User: I have a minibinder designed against a bacterial WXG100 family type VII secretion target.
Target sequence: MAIIGAVELLVTPDVLNQKAVEVEKNISNMRQRFDTMKTLVEKSKGYWIGEAGDMHRQNYSEQQDNIDQVLNRLSEHPIDLRSIAQTYSATELKVENIIQSLPGDVL
Starting design: MPRSRRFARFFPSFLRLYIKILRLFDRFYRRLKRNPDSKASKDRGGGGSRRAARRLLADEFTTITREALQAIAILARAAEAAR

Backbone model:
């Protein structure tokens, strides 16, 4: 039986902060990928000339607000994870202080 | 409980964006396959250039989808733990 498996069931401030970092990286990669897509669409002016090309670029431009809204909404979640981790850290310190102030004969 | 419900609300918002992006790709793909509209004098640009652009955009969107699903899984597990 692996002891590590039992620890993996626990949520700690360090785990929450690490998950926030991972989500922030996912969001950053998504923003970069959408920026690349925007550039690719804009550069199509150089090889796709005419009304169909203009409509393609307009259709993509019309989605930009939706893209920005979802990315902004997603980026609120790593902030919430860090706030939760701070709450858990304060709770752990408070419990530790209470245990240390208990008389040894109570245990 | 507005903060814990924020995690649960992310999934519907992403599904809405995902559907809208799929519709954008569908419009983009259809326009890349079709010849120019009759009102355009001539669309210039070889089919190879448009086909390559479509492949690059599809690759970017596939990567975005993978990143989003990974983030959703992380957030769902964290929301359960923080309940």
How does it sit?

Reply: Two binder helices lie along a largely helical target. The first runs from target Ile84 past His77 and Val70 to Trp48. The connecting loop hydrogen-bonds to target Trp48 and Ile49, and the second helix returns along target Leu40, Met37, Met30 and Val23. Binder Arg6 and Glu60 form salt bridges with target Asp80 and Arg33. Every structure and outcome here is computed, not measured.

User: Binder Ala53, in the second helix, only grazes target Tyr47. Does the A53Y variant improve predicted binding?

Reply: Yes, an improvement, and it becomes the best design so far. Tyrosine reaches target Leu40, Val41, Ser44, Tyr47 and Trp48 and hydrogen-bonds to His56. Its ring probably fills a largely hydrophobic hollow that alanine leaves empty.

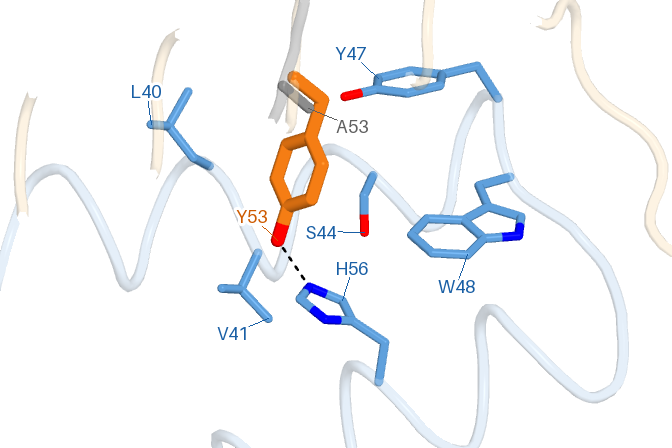
A53Y beside target Leu40, Tyr47, Trp48 and His56, with the old side chain gray, the new one orange and target residues blue. In every panel, a dashed line is a polar contact in that particular model; only those that persist from model to model count as bonds in the text.

User: Further along that helix, Ala71 rests against target Asn26, and Ala78 brushes target Leu81. Is the binder improved by A71K with A78R?

Reply: It appears not; predicted binding worsens sharply, and the binder cannot be placed with confidence. Long, charged side chains may not fit here, though the blame cannot be divided between them.

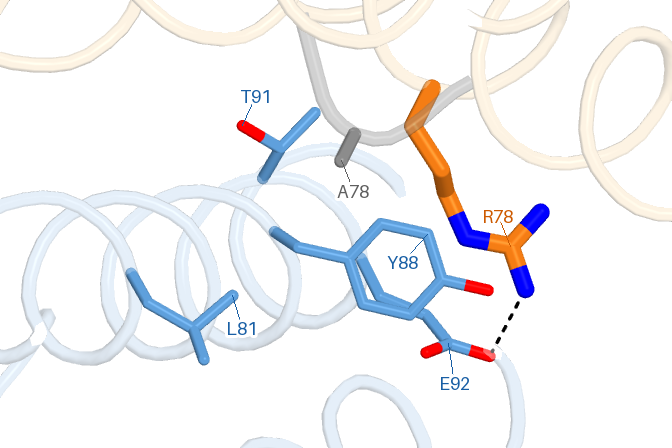
A78R near target Leu81 and Tyr88.

User: Phe14, in the first helix, lies against target Leu74 and His77. Before I order F14A, does it hurt binding?

Reply: No, it's predicted to be essentially neutral, so Phe14 stays. Alanine still touches target His77, and binder Tyr18 picks up target Leu74, which may offset the missing ring.

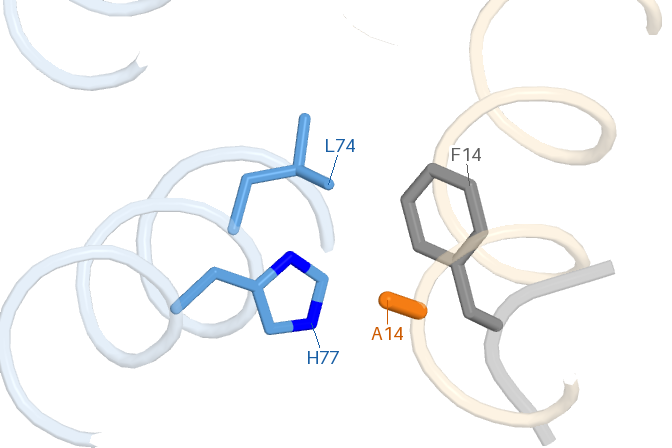
F14A with target Leu74 and His77.

User: Leu17 in the first helix touches target Arg73, and Leu57 in the second touches target Met37. Is L17A with L57Y harmful or helpful?

Reply: Harmful, by the prediction. Ala17 hardly reaches target Val70 and Arg73, while Tyr57 keeps Met37 and adds His56. Lost packing at 17 or excess bulk at 57 could be responsible.

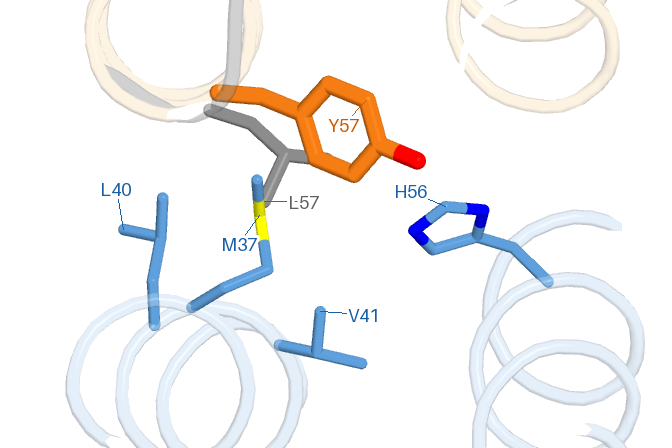
L57Y among target Met37, Leu40, Val41 and His56.

User: Phe10, in the first helix, sits against target His77 and Asp80. Does F10N represent an improvement?

Reply: Yes, a predicted improvement, making this the best design so far. Asparagine only skims target Arg73, Glu76, His77 and Asp80, but binder Ser4, Phe11 and Phe14 gain contacts with target Ile84, His77 and Val70, respectively. A smaller, polar residue probably suits this charged patch and lets the helix settle.

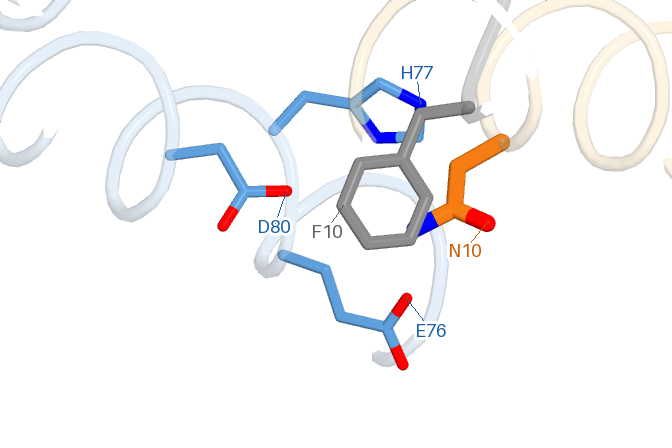
F10N with target Glu76, His77 and Asp80.

User: Neighboring Phe11 touches target His77. Asp43, in the loop, hydrogen-bonds to target Trp48 and the backbone of Glu51, Ala52 and Gly53. Is the binder improved by F11Y with D43E?

Reply: It appears not; modelled binding is far worse. Tyr11 only grazes target His77, Glu43 has no lasting contact, and binder Arg6 loses its salt bridge. Glutamate may be too long for aspartate's hydrogen-bond network, although the tyrosine could also contribute.

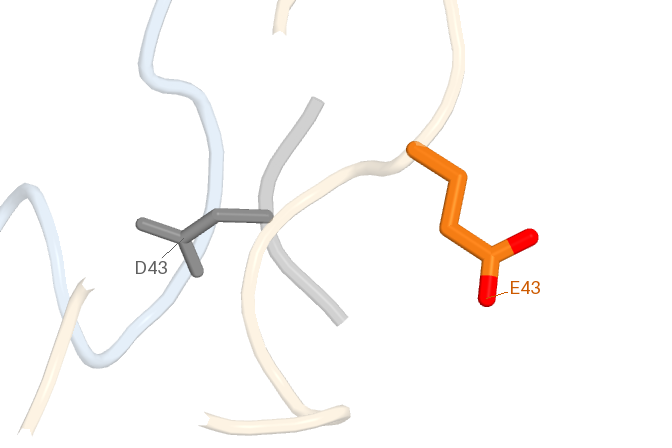
D43E, with the old binder laid onto the new pose and no target residue close enough to draw.

User: Ile64, midway along the second helix, contacts target Met30, Arg33, Phe34 and Met37. Does I64M hurt binding?

Reply: No, the prediction is essentially unchanged, and the mutation is not kept. Methionine retains all those partners except Met37, suggesting that isoleucine's exact shape is not required.

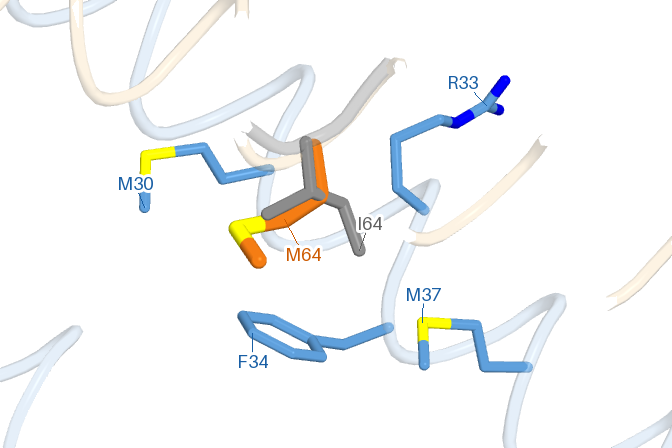
I64M with target Met30, Arg33, Phe34 and Met37.

User: Binder Glu67 hydrogen-bonds to target Asn26 and Asn29, and Ala71, a turn later, touches that same Asn26. Is E67A with A71L harmful or helpful?

Reply: Very harmful in the model. Ala67 gives up both hydrogen bonds, Leu71 meets target Val23 and Leu74, and the first helix loses contacts. Missing polar bonds, crowding at 71, or both could explain it.

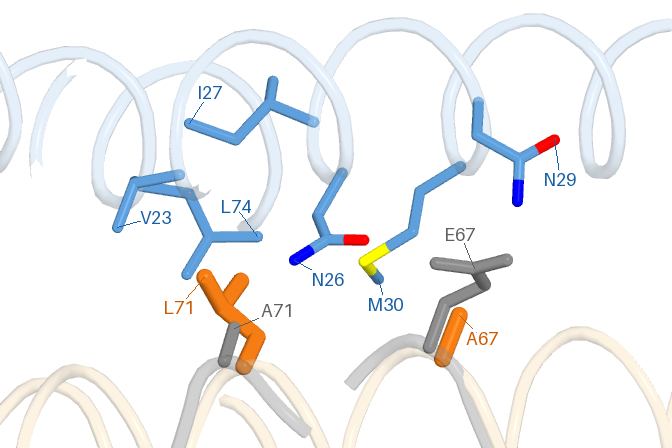
E67A and A71L near target Val23, Asn26, Asn29 and Leu74.

User: In the best design so far, Leu57 lies against target Met37 and Leu40. Does the L57M variant improve binding?

Reply: No, a predicted regression. Methionine keeps both and adds target Val41 and Tyr60, but binder Ser13 loses its hydrogen bond to target Arg73, and binder Ile64 loses target Met37. Leucine's compact shape may fit better, which would also agree with the Tyr57 result.

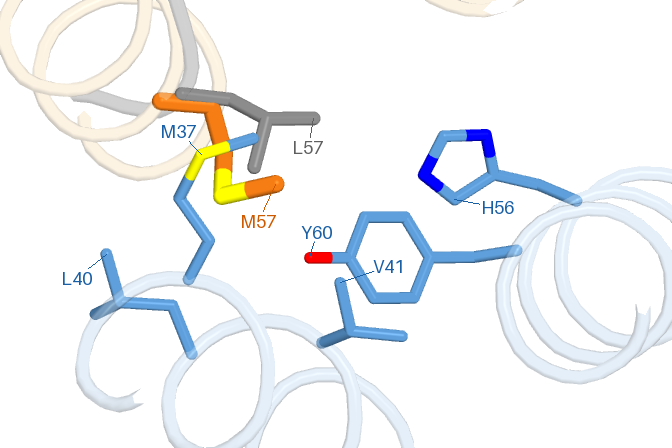
L57M with target Met37, Leu40, Val41 and Tyr60.

User: Phe7, early in the first helix, contacts target His77, Asp80, Leu81 and Ile84. Ala82, ending the second, has no steady partner. Is the binder improved by F7W with A82P?

Reply: It appears not; computed binding worsens. Trp7 keeps only target Asp80 and Leu81, and Pro82 just brushes target Tyr88. The larger ring may fit poorly, or proline may disturb the helix end.

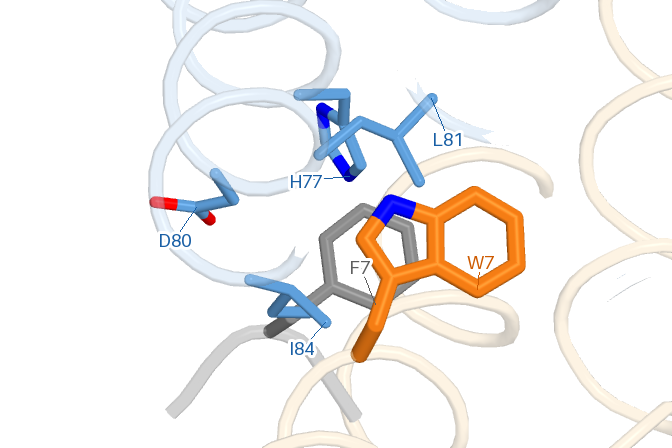
F7W with target His77, Asp80, Leu81 and Ile84.

User: Binder Ala71 still rests on target Asn26. Before I order A71L alone, does it hurt?

Reply: Yes, predicted binding suffers badly. Leucine meets target Val23, the binder shifts, and the start of its first helix loses contacts with target His77, Ser83 and Ile84. Position 71 seems to have little room, which could also account for both earlier variants that enlarge it.

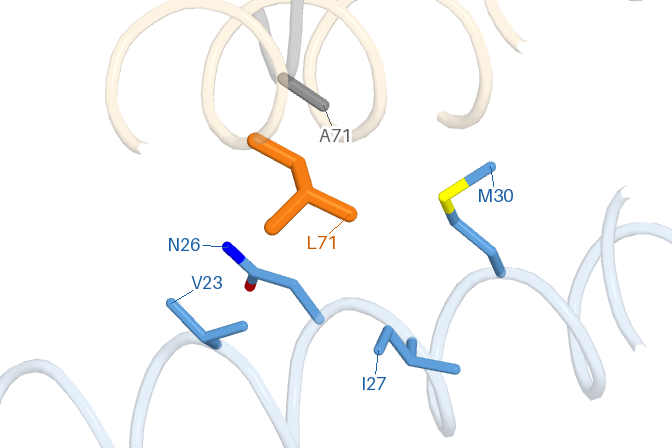
A71L with target Val23, Asn26, Ile27 and Met30.

User: Arg44, in the loop, makes a backbone-to-backbone hydrogen bond with target Ile49, and Arg50, early in the second helix, lies on target Trp48. Is R44T with R50L harmful or helpful?

Reply: Neither; it is roughly neutral in the model and is not kept. Thr44 has no persistent contact, while Leu50 stays on target Trp48, perhaps standing in for arginine's nonpolar stem. Neither charge seems essential.

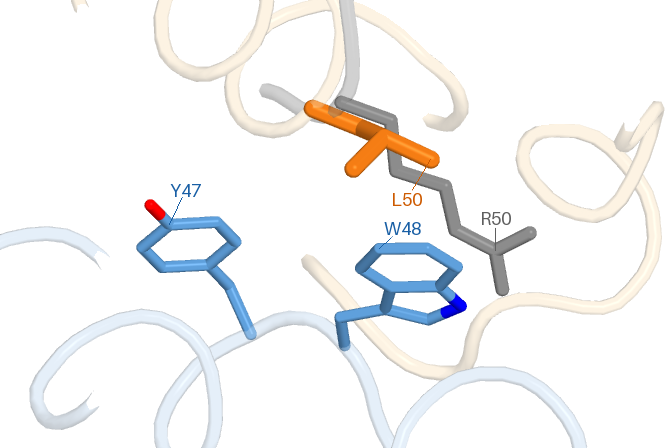
R50L beside target Tyr47 and Trp48.

User: Neither Pro36, ending the first helix, nor Ala82, ending the second, touches the target consistently. Does P36I with A82L represent an improvement?

Reply: Yes, a predicted improvement, and both join the best design so far. Ile36 reaches target Trp48, while Leu82 meets target Val11, Ile84 and Tyr88. They probably cover hydrophobic surface at opposite ends of the interface, though their separate contributions are unknown.

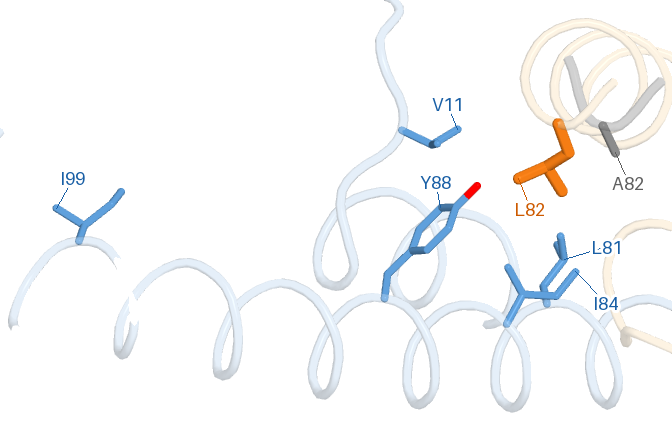
A82L with target Val11, Leu81, Ile84 and Tyr88.

User: Arg3, starting the first helix, touches target Ser83 and Ile84. Binder Ile64 now contacts target Met30, Arg33 and Phe34. Is the binder improved by R3P with I64A?

Reply: It appears so in the model, and the pair is carried forward. Pro3 keeps both partners, Ala64 keeps target Arg33 and Phe34, and binder Phe61 gains that Phe34. Proline often suits a helix's first turn, and alanine may allow a closer fit, but neither is tested alone.

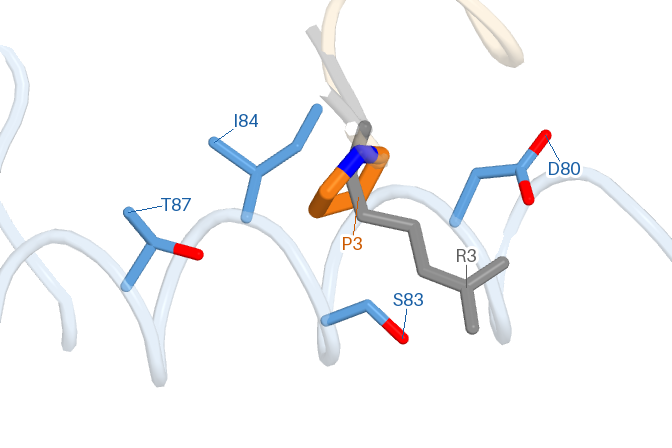
R3P near target Asp80, Ser83, Ile84 and Thr87.

User: Binder Arg50 still lies on target Trp48. Does R50Y hurt binding?

Reply: Yes, binding is expected to suffer. Tyrosine keeps that contact, but far away, binder Pro3 loses target Ser83 and Ile84, and binder Arg6 loses its salt bridge. The local contacts do not explain why.

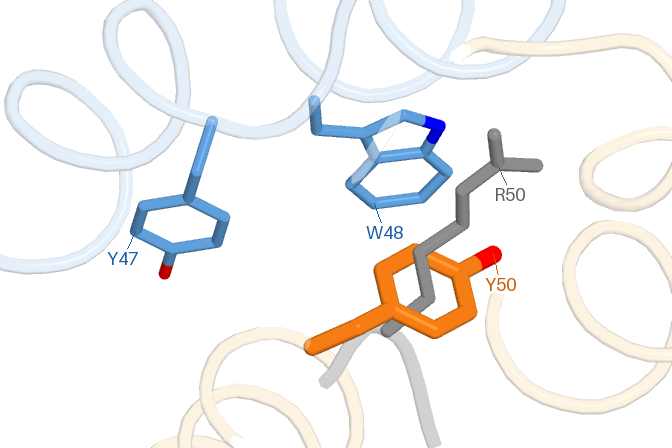
R50Y beside target Tyr47 and Trp48.

User: Binder Ser49 touches target Tyr47, and binder Tyr53 nestles among target Leu40, Val41, Trp48 and His56. Is S49D with Y53E harmful or helpful?

Reply: Harmful, according to the model. Asp49 holds no steady contact, and Glu53 trades the ring's whole network for a salt bridge with target Lys43. That is probably a poor exchange, given tyrosine's earlier predicted benefit, though Asp49 may share the blame.

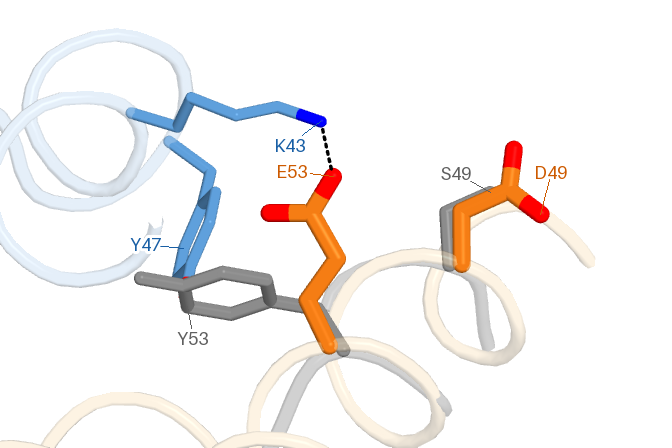
S49D and Y53E with target Lys43 and Tyr47, the old binder laid onto the new pose.

User: Gln70, in the second helix, hydrogen-bonds to target Asn26. Does the Q70E variant improve binding?

Reply: No; predicted binding is neither better nor worse, so Gln70 stays. Glutamate touches target Asn26 without the hydrogen bond, suggesting that this bond contributes little.

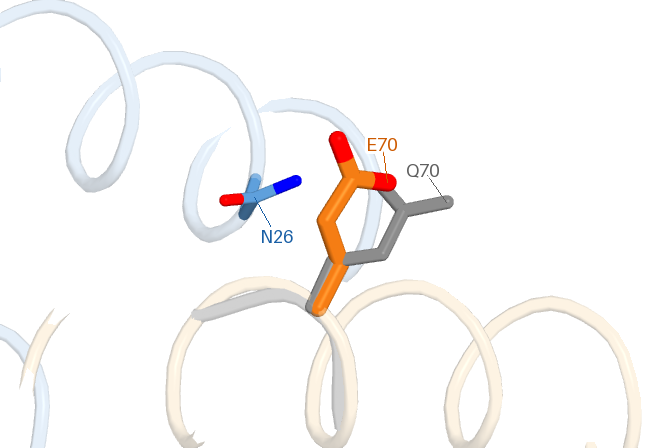
Q70E with target Asn26.

User: Leu24 in the first helix skims target Gln63 and Asn66, and Ala68 in the second touches target Met30. Is the binder improved by L24Y with A68Y?

Reply: It appears not; predicted binding worsens. Tyr24 hydrogen-bonds to the backbone of target Asn59 and Tyr60, and Tyr68 adds target Leu74, but binder Pro3 and Arg6 lose contacts. One or both rings may push the binder out of position.

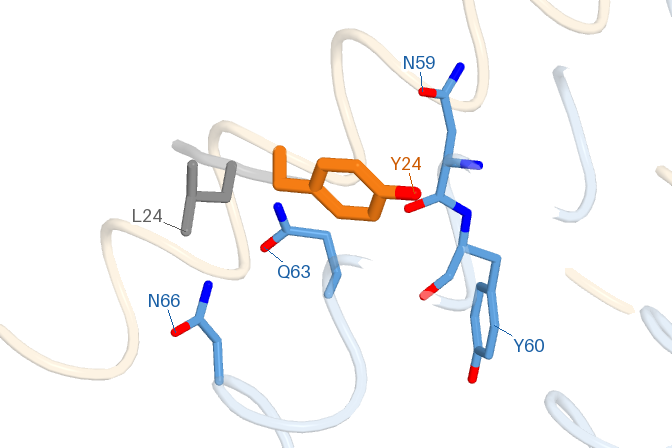
L24Y with target Asn59, Tyr60, Gln63 and Asn66.

User: Leu75, late in the second helix, contacts target Val23, His77 and Leu81. Before I order L75I, does it hurt?

Reply: No, it's computed to be essentially neutral, and it is not kept. Isoleucine loses target Leu81 but retains the other two, so a similarly sized hydrophobic residue seems adequate.

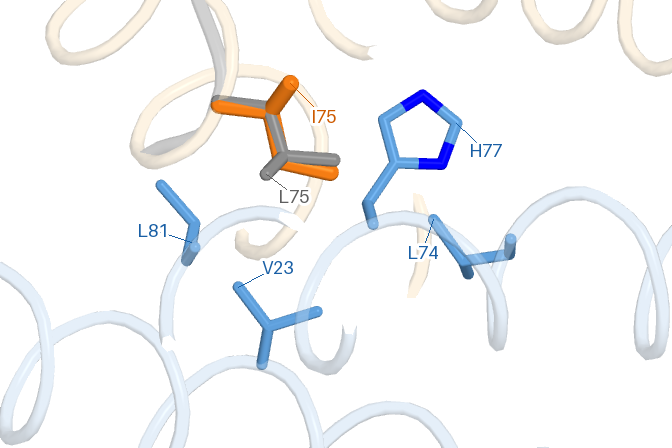
L75I with target Val23, Leu74, His77 and Leu81.

User: Which design comes out best overall?

Reply: The one carrying R3P, F10N, P36I, A53Y, I64A and A82L. It is predicted to bind far better than the starting design, with a confidently modelled interface.
Final design: MPPSRRFARNFPSFLRLYIKILRLFDRFYRRLKRNIDSKASKDRGGGGSRRAYRRLLADEFTTATREALQAIAILARAAEALR

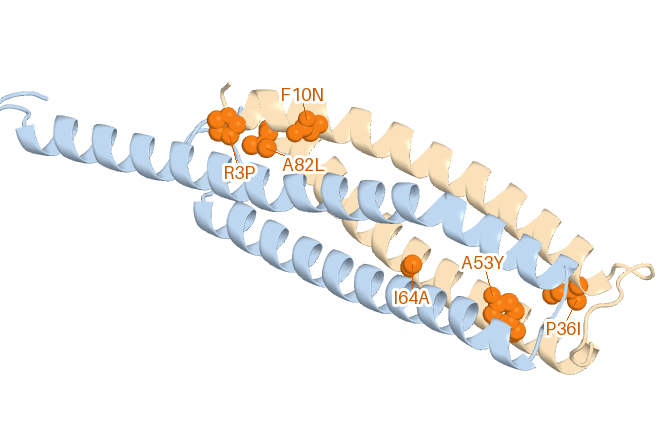
The final complex, with the target pale blue, the binder pale orange and side chains that differ from the start as orange spheres.

User: What does this target want from a binder?

Reply: The predictions favor hydrophobic side chains sized to their sites. Single mutations give the clearest evidence: tyrosine at binder position 53 to fill the hollow by target Trp48 and His56, leucine at 57 against target Met37 and Leu40, and little bulk at 71 opposite target Asn26. At 10 they favor small, polar asparagine, which in the final design hydrogen-bonds to target Asp80.

Paired mutations give less certain support to hydrophobic residues at 36 and 82, proline at 3 and alanine at 64. They also suggest keeping binder Phe7 against target Leu81 and Ile84, and binder Asp43 for its hydrogen bonds around target Trp48. The salt bridges from binder Arg6 and Glu60 persist in the final design, though neither residue is tested. Binder positions 14, 70 and 75 tolerate the substitutions tried.

Above all, the predictions argue against enlarging 71. They also disfavor methionine at 57, tyrosine at 50 and, less certainly, a charge at 53 or added rings at 24 and 68. Extra local contacts can come with losses elsewhere, so the fit of both helices matters.